A binder for this site on the transcriptional regulator of the succinyl CoA synthetase operon from Gammaproteobacteria faces mixed chemistry: arginine-rich strands lie near a proline-rich loop and a helix bearing acidic and hydrophobic side chains. All structures and outcomes here are computed, with a model's score for the interface standing in for measurement.

Target sequence: MVIDRSEQEIIPVHPPHDIAELLGIDETQPIIEKRTRGYLHDDTVFEYSRNFFKSTDYKFTLVAKRHKS

Starting antibody Fv: VH: QVQLVESGGGVVQPGRSLRLSCAASGFTFSDHNMHWVRQAPGKGLEWVAVIRSRRNKKYYTDSVKGRFTISRDNSKNTLYLQMNTLRAEDTAVYYCARDSFSSLGYPFVNIYVWGKGTTVTVSS VL: DIQMTQSPSSLSASVGDRVTITCRASQSIGYDLNWYQQKPGKAPKLLIYAADFLESGVPSRFSGSGSGTDFTLTISSLQPEDFATYYCQQDQSKPYTFGGGTKVEIK

Folding the sequences together gives this model.
């Protein structure tokens, strides 16, 4: 299986009730949801995932460089 | 193969009791939240109750609170619904359902695998 | 409780038609929305979860979209086996409420 690309969305949400209980937080406390789609070379989606993070536990780092094709 | 098989339905008079069972196989029963969902004849789906795998915490829809009790026996891989003080509006097909499992510790879907259902008819 | 309003309640369409079913939540549910298909005499079957994630083994003609309060299930080219009732269901909080259903009839 050869992975072509990953698409991710990072979204502030109110936690699902069971997630709030798991994280030990109030349901009104915003958290971060990361949604992921993994694609094969033929654009077939082989993976979907959802991840939830307390706002204080999430760090996103990006280094973008100009690249000549 | 994951299977959920409900039993215990029947025809009863209002005010009486029934106990539904759901026999589970093909998965680690104690790892999953288990639900009951019902469907009145010709009507839509209504969530009834859940019992969580963690601490066996229980939640109910308002119309059944105080009358219905969800329970589980992990040693027998069996989910139960004790239905007391039955009313005509409790007439429905009752489905047993299992959540999904996530390697990340959170189920992606609460109502994922469904049983075939068992029919409860409450009539005088 | 979060109410789920589903429309239309029924529709009739021909094989090959594009079919669109909508679902509205009474408050924001983020992406916590599932779609189920139910054929007569059978238990429901999951089609779409997390608003737009396609369940394994479900044909790619089914797709979901939306977030927050407004969600759509689309069947891009209706097939004879798609005759069924479709339900949305919110996964945000208990009670996990369902929409009223949409019956899809094939002409």
């Amino acid at each position: 299986m050869v992975i072509d690309r990953s698409e991710q969305e990072i979204i502030p949400v109110h936690p699902p009730h069971d997630i709030a209980e798991l994280l030990g937080i109030d349901e009104t406390q915003p958290i971060i949801e990361k949604r992921t789609r993994g694609y094969l070379h033929d654009d077939t989606v082989f993976e979907y995932s959802r991840n939830f993070f307390k706002s204080t536990d999430y760090k996103f780092t990006l280094v973008a460089k100009r690249h000549k094709s | 193969q994951v299977q959920l098989v409900e039993s215990g339905g029947g025809v009863v008079q209002p005010g009486r009791s029934l106990r539904l069972s759901c026999a589970a196989s093909g998965f680690t029963f104690s790892d999953h939240n288990m639900h009951w969902v019902r469907q009145a004849p010709g009507k839509g789906l209504e969530w009834v109750a859940v019992i969580r795998s963690r601490r066996n915490k229980k939640y109910y829809t308002d119309s059944v609170k105080g009358r219905f009790t969800i329970s589980r026996d992990n040693s027998k891989n069996t989910l139960y619904l004790q239905m007391n003080t039955l009313r005509a509006e409790d007439t429905a097909v009752y489905y047993c359902a299992r959540d999904s499992f996530s390697s990340l510790g959170y189920p992606f879907v609460n109502i994922y695998v469904w049983g075939k259902g068992t029919t409860v008819t409450v009539s005088s | 409780d979060i109410q789920m309003t589903q429309s239309p309640s029924s529709l009739s369409a021909s094989v090959g038609d594009r079919v669109t079913i909508t679902c509205r939540a009474s408050q924001s549910i983020g992406y916590d929305l599932n779609w189920y298909q139910q054929k007569p005499g059978k238990a429901p079957k999951l089609l779409i979860y997390a608003a737009d994630f396609l369940e394994s083994g479900v044909p790619s003609r089914f797709s979901g979209s939306g977030s927050g309060t407004d969600f759509t299930l689309t069947i891009s080219s209706l097939q004879p086996e798609d005759f069924a009732t479709y339900y949305c269901q919110q996964d945000q909080s208990k009670p996990y409420t369902f929409g009223g259903g949409t019956k899809v009839e094939i002409k």

HC and LC mark the binder's heavy and light chains, each numbered sequentially; residues without either label belong to the target. Each candidate is built on and compared with the template, the best design so far.

## Candidate 1

What does LC Lys94→Tyr do in CDR-L3?

Prediction: It scores far above the starting design and becomes the template. The lysine hydrogen-bonds to His17 and forms a salt bridge with Asp18. The tyrosine lies against both and hydrogen-bonds to Asp18, suggesting that covering this helix surface matters more than pairing charges.

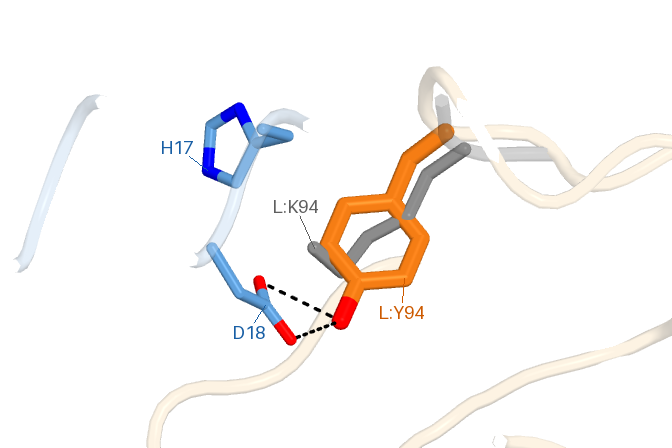
LC Lys94→Tyr beside His17 and Asp18, with the old side chain gray, the new one orange and target residues blue. Each close-up shows one of several predicted models, with close polar atoms joined by dashes; the text follows the consensus of the predictions, so the two can differ.

## Candidate 2

How does HC Phe108→Tyr/LC Asp32→Asn/LC Tyr94→Lys fare?

Prediction: It underperforms in silico. HC 108 shifts from Ser49 to Arg50, and LC 32 trades its Arg50 salt bridge for a hydrogen bond. LC Lys94 regains the Asp18 salt bridge but gives up the ring's packing, a likely cost given candidate 1.

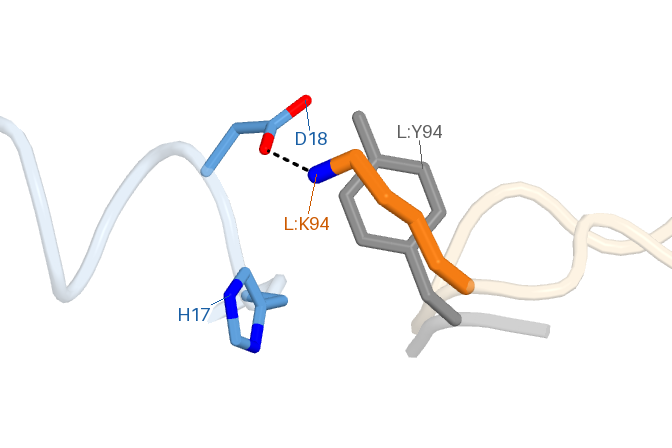
LC Tyr94→Lys with His17 and Asp18.

## Candidate 3

What follows from HC Asn33→Ile/LC Phe53→Ile/LC Tyr94→Thr?

Prediction: Binding is predicted to be far worse, and the model finds no reliable placement. HC Asn33 only grazes Asp18 in the template, but LC Phe53 spans Arg35, Arg37 and Tyr48 through Arg50. Removing that ring along with LC Tyr94 plausibly strips two separate patches.

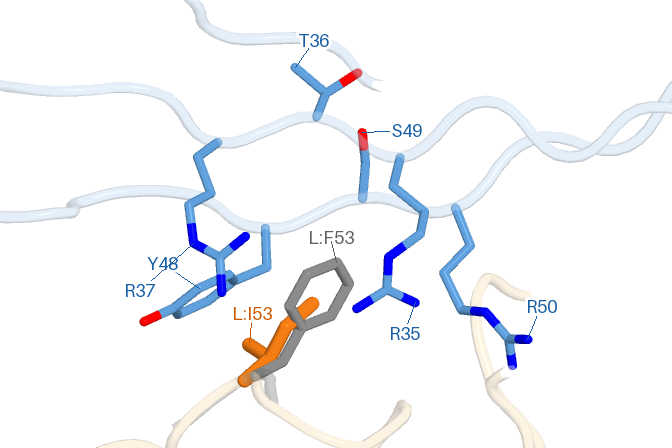
LC Phe53→Ile overlaid on the template's pose, near Arg35, Arg37 and Tyr48.

## Candidate 4

What about LC Asp52→Pro in CDR-L2?

Prediction: It scores far below the template, with no dependable pose. The aspartate forms salt bridges with Arg35 and Arg37, and its backbone hydrogen-bonds to Arg37. Proline lacks both the charge and a backbone NH, and may also distort the loop.

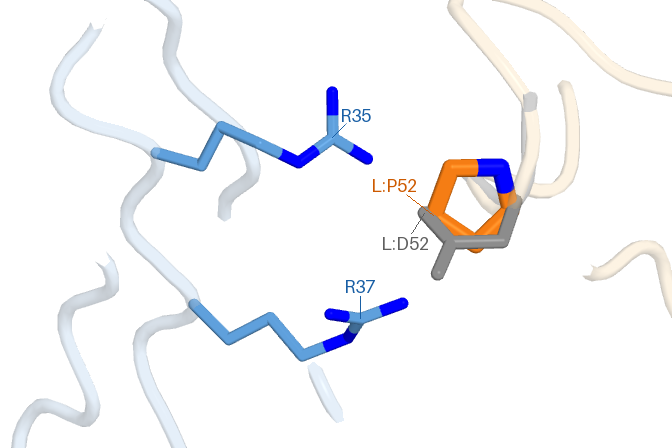
LC Asp52→Pro overlaid on the template's pose, beside Arg35 and Arg37.

## Candidate 5

Where does HC Tyr106→Phe/LC Ala50→Asn/LC Phe53→Tyr land?

Prediction: Its predicted affinity is much lower. HC 106, in CDR-H3, loses its packing on Ile19 and Phe52. LC 50 keeps its backbone bond to Arg35 but leaves Arg50. LC Tyr53 bonds to the Ser49 backbone while covering less of the strand. Any of these could contribute.

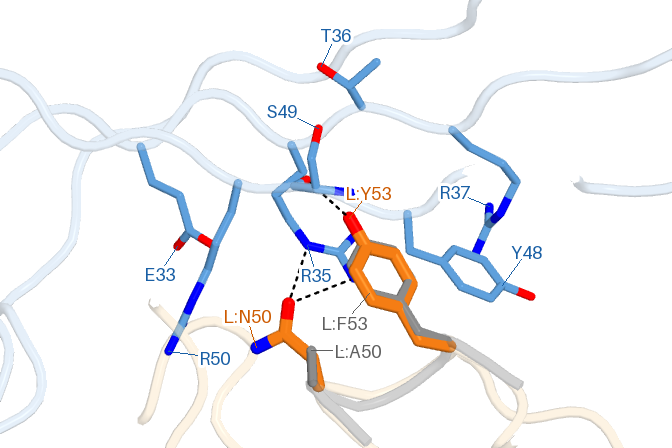
LC Phe53→Tyr/LC Ala50→Asn near Arg35, Ser49 and Arg50.

## Candidate 6

What is the effect of HC Pro107→Tyr/LC Asp32→Asn/LC Gln92→Tyr?

Prediction: It scores about level, and the template stays. Neither residue at HC 107 holds a lasting contact. LC Asn32 hydrogen-bonds to Arg50 in place of the salt bridge. LC 92 exchanges hydrogen bonds to the His14 and Pro15 backbone for packing on Pro16. Gains and losses may cancel.

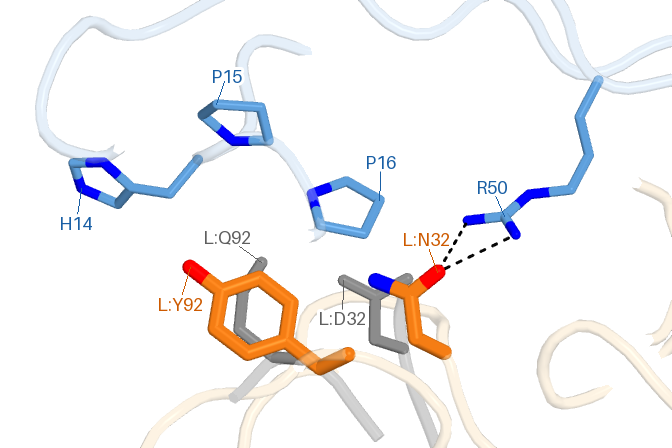
LC Gln92→Tyr/LC Asp32→Asn with His14, Pro15, Pro16 and Arg50.

## Candidate 7

How does HC Tyr59→Lys/LC Leu54→Arg/LC Tyr94→Asn compare?

Prediction: It is far inferior by the score. Both tyrosines rest against His17, whereas HC Lys59 makes no lasting contact and LC Asn94 merely brushes it. LC 54 swaps packing on Tyr48 for a backbone hydrogen bond, and HC Arg52 loses its Glu21 salt bridge. Uncovering the helix probably contributes.

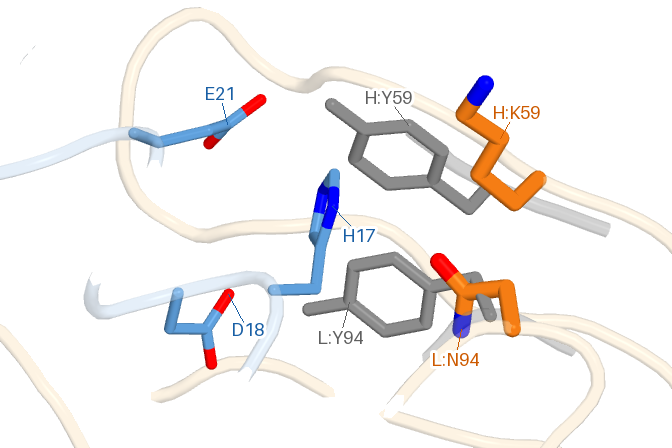
LC Tyr94→Asn/HC Tyr59→Lys near His17, Asp18 and Glu21.

## Candidate 8

What happens with LC Tyr31→Gln/LC Asp32→Gln/LC Gln92→Thr?

Prediction: It is predicted to bind worse. In CDR-L1, LC Gln31 hydrogen-bonds to Arg35 but gives up the ring's contact with Ile11, and LC Gln32 reduces the Arg50 salt bridge to a hydrogen bond. The shorter LC Thr92 no longer bonds to His14 or Pro15. HC Tyr106 also leaves Ile19 and Phe52, so the losses are widespread.

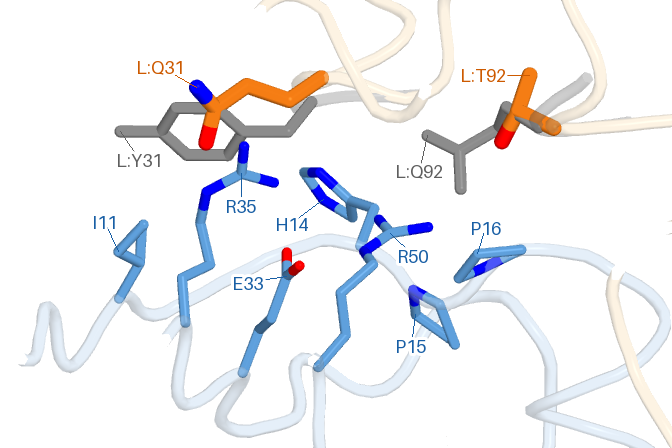
LC Tyr31→Gln/LC Gln92→Thr with Ile11, His14, Pro15 and Arg35.

## Candidate 9

What does LC Gln92→Tyr do alone?

Prediction: It underperforms by a wide margin in silico. The ring packs against His14 and Pro16, but the glutamine's bonds to that loop's backbone disappear, as does HC Lys57's salt bridge with Glu21. Since candidate 6 tolerates the same tyrosine, its effect seems to depend on other changes.

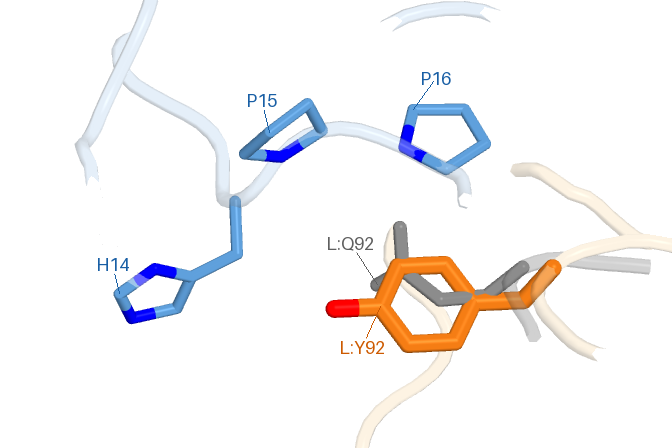
LC Gln92→Tyr against His14, Pro15 and Pro16.

## Candidate 10

How does HC Arg55→His play out in CDR-H2?

Prediction: Predicted affinity is essentially unchanged, and the template stands. The arginine only skims Glu21 and the histidine makes no lasting contact, so this peripheral charge appears to matter little.

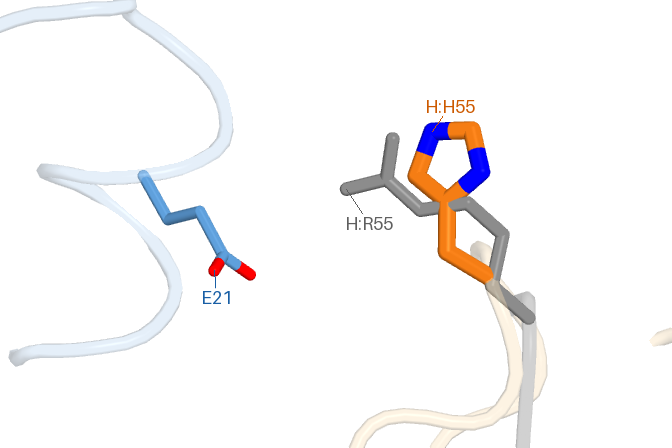
HC Arg55→His near Glu21.

## Candidate 11

What comes of HC Phe108→Tyr/LC Asp52→Thr/LC Phe53→Tyr?

Prediction: It scores far below the template. HC 108 leaves Ser49, while LC Tyr53 gains bonds to the Thr36 and Ser49 backbone but loses Arg37. LC Thr52 still hydrogen-bonds to Arg35 and Arg37, yet cannot offset their charge as aspartate does, a plausible cost.

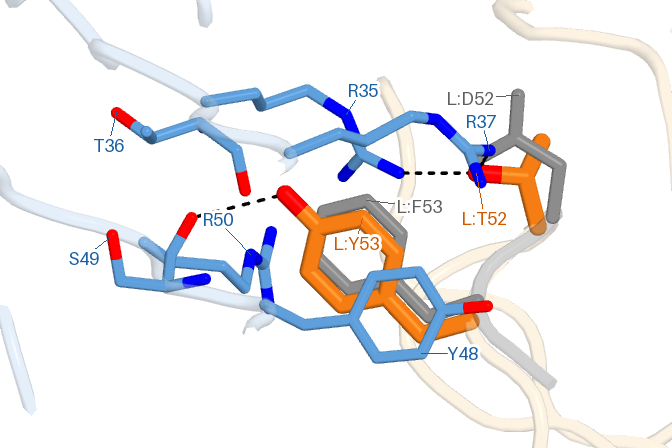
LC Phe53→Tyr/LC Asp52→Thr with Arg35, Thr36, Arg37 and Ser49.

## Candidate 12

And HC Phe108→Trp/LC Asp52→Lys/LC Phe53→Trp?

Prediction: It is predicted to bind much worse, and no trustworthy pose emerges. Lysine would put positive charge where aspartate pairs with Arg35 and Arg37, and the bulkier tryptophans might crowd the strand around Ser49. These effects cannot be separated.

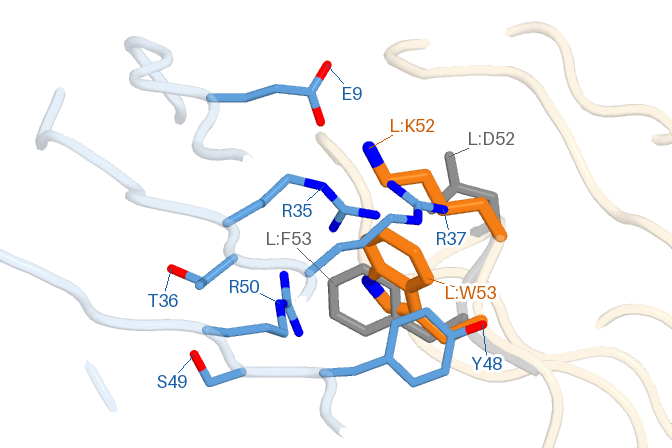
LC Phe53→Trp/LC Asp52→Lys overlaid on the template's pose, near Arg35, Arg37 and Ser49.

## Candidate 13

How does HC Phe108→Tyr/LC Asp32→Asn/LC Gln92→Tyr fare?

Prediction: It outperforms the template in silico and replaces it. LC Tyr92 trades the glutamine's side-chain bonds for packing across His14, Pro15 and Pro16, and LC Asn32 holds Arg50 by a hydrogen bond instead of a salt bridge. HC 108 loses its Ser49 contact, but nearby HC Tyr106 gains Leu22 and a bond to the Phe52 backbone. Candidate 6 shares both LC changes without improving, so HC Tyr108 may help indirectly in this combination.

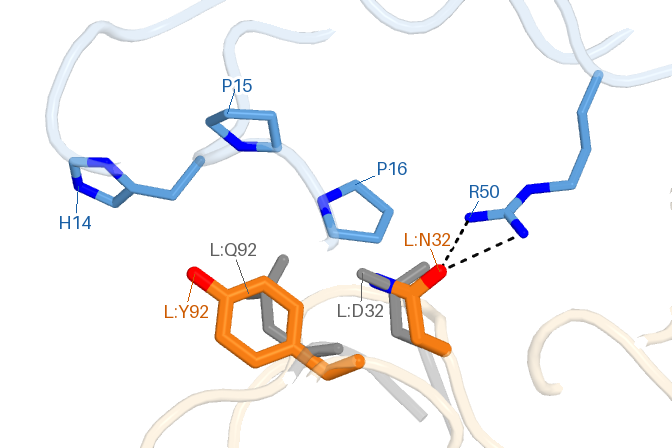
LC Gln92→Tyr/LC Asp32→Asn beside His14, Pro15, Pro16 and Arg50.

## Candidate 14

What is the effect of LC Phe53→Leu?

Prediction: Predicted affinity is much lower. Leucine retains only Tyr48, losing Arg35, Arg37, Ser49 and Arg50. A flat aromatic face can lie along arginine side chains, and hydrophobicity alone apparently cannot replace it.

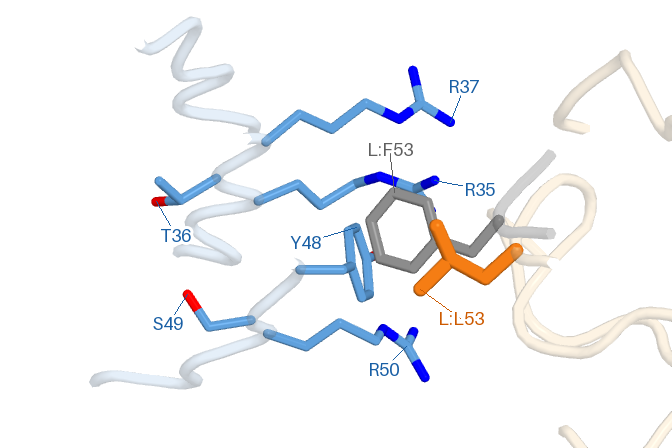
LC Phe53→Leu among Arg35, Arg37, Tyr48, Ser49 and Arg50.

## Candidate 15

Where does HC Arg54→Asn/HC Tyr106→Glu/LC Tyr31→His land?

Prediction: It is inferior by the score. HC 54 loses only glancing contacts with Glu21 and Leu22, and LC His31 keeps Arg35 but not Ile11. HC Glu106 abandons Ile19, Leu22, Phe52 and two bonds to the target's backbone; a carboxylate is probably ill suited to that hydrophobic patch.

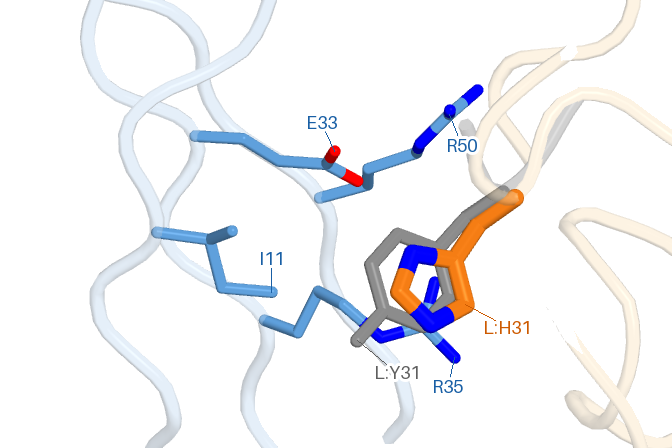
LC Tyr31→His with Ile11 and Arg35.

## Candidate 16

What about LC Tyr92→His?

Prediction: It scores on a par with the template, which is retained. Histidine keeps the Pro16 packing and the backbone-to-backbone bond with His17. The lost His14 and Pro15 contacts seem dispensable here.

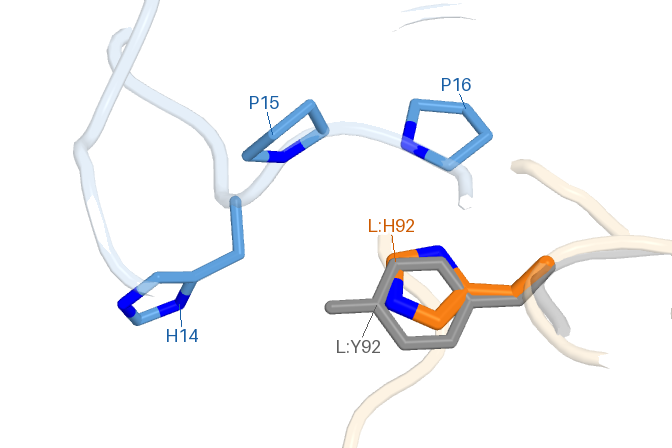
LC Tyr92→His beside His14, Pro15 and Pro16.

## Candidate 17

What does LC Ala50→Asp do?

Prediction: It is predicted to bind far worse. Aspartate keeps alanine's backbone bond to Arg35 and packing on Arg50, and adds an Arg50 salt bridge, while HC Tyr106 loses its bond to Phe52. These contacts do not readily explain so large a drop; the spot may be too tight for a larger, polar group.

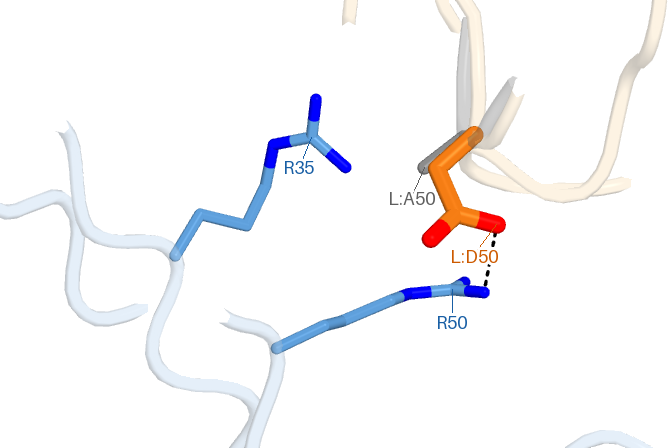
LC Ala50→Asp with Arg35 and Arg50.

## What the target asks of a binder

The best design is candidate 13, carrying HC Phe108→Tyr/LC Asp32→Asn/LC Gln92→Tyr/LC Lys94→Tyr. It scores far above the start, with moderate confidence in its modelled interface.

Final sequence: VH: QVQLVESGGGVVQPGRSLRLSCAASGFTFSDHNMHWVRQAPGKGLEWVAVIRSRRNKKYYTDSVKGRFTISRDNSKNTLYLQMNTLRAEDTAVYYCARDSFSSLGYPYVNIYVWGKGTTVTVSS VL: DIQMTQSPSSLSASVGDRVTITCRASQSIGYNLNWYQQKPGKAPKLLIYAADFLESGVPSRFSGSGSGTDFTLTISSLQPEDFATYYCQQDYSYPYTFGGGTKVEIK

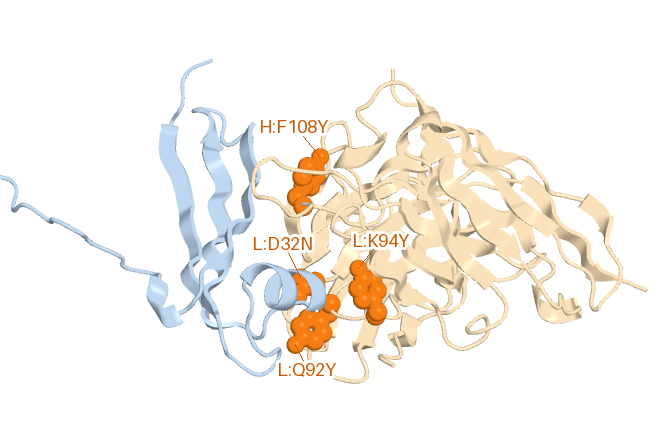
The whole final complex, with the target pale blue, the binder pale orange and side chains that differ from the start as orange spheres.

On the strands, the predictions favor a small LC Ala50, an acidic LC Asp52 between Arg35 and Arg37, and LC Phe53 lying across the arginines and Tyr48. On the helix, they favor LC Tyr94 over His17 and Asp18.

With less certainty, since their replacements come in groups, they favor tyrosines at HC 59, HC 106 and LC 31, covering His17, the Ile19/Leu22/Phe52 patch and Ile11 respectively. HC Arg52 and HC Lys57 supply positive charge opposite Glu21. LC 92 accepts tyrosine or histidine against Pro16 when LC Asn32 and HC Tyr108 accompany it.

The predictions argue against proline at LC 52, an aliphatic residue at LC 53, and introducing LC Tyr92 alone. They also warn against choosing by charge only: both LC Asp50 and LC Lys94 form salt bridges, yet score far below their neutral counterparts.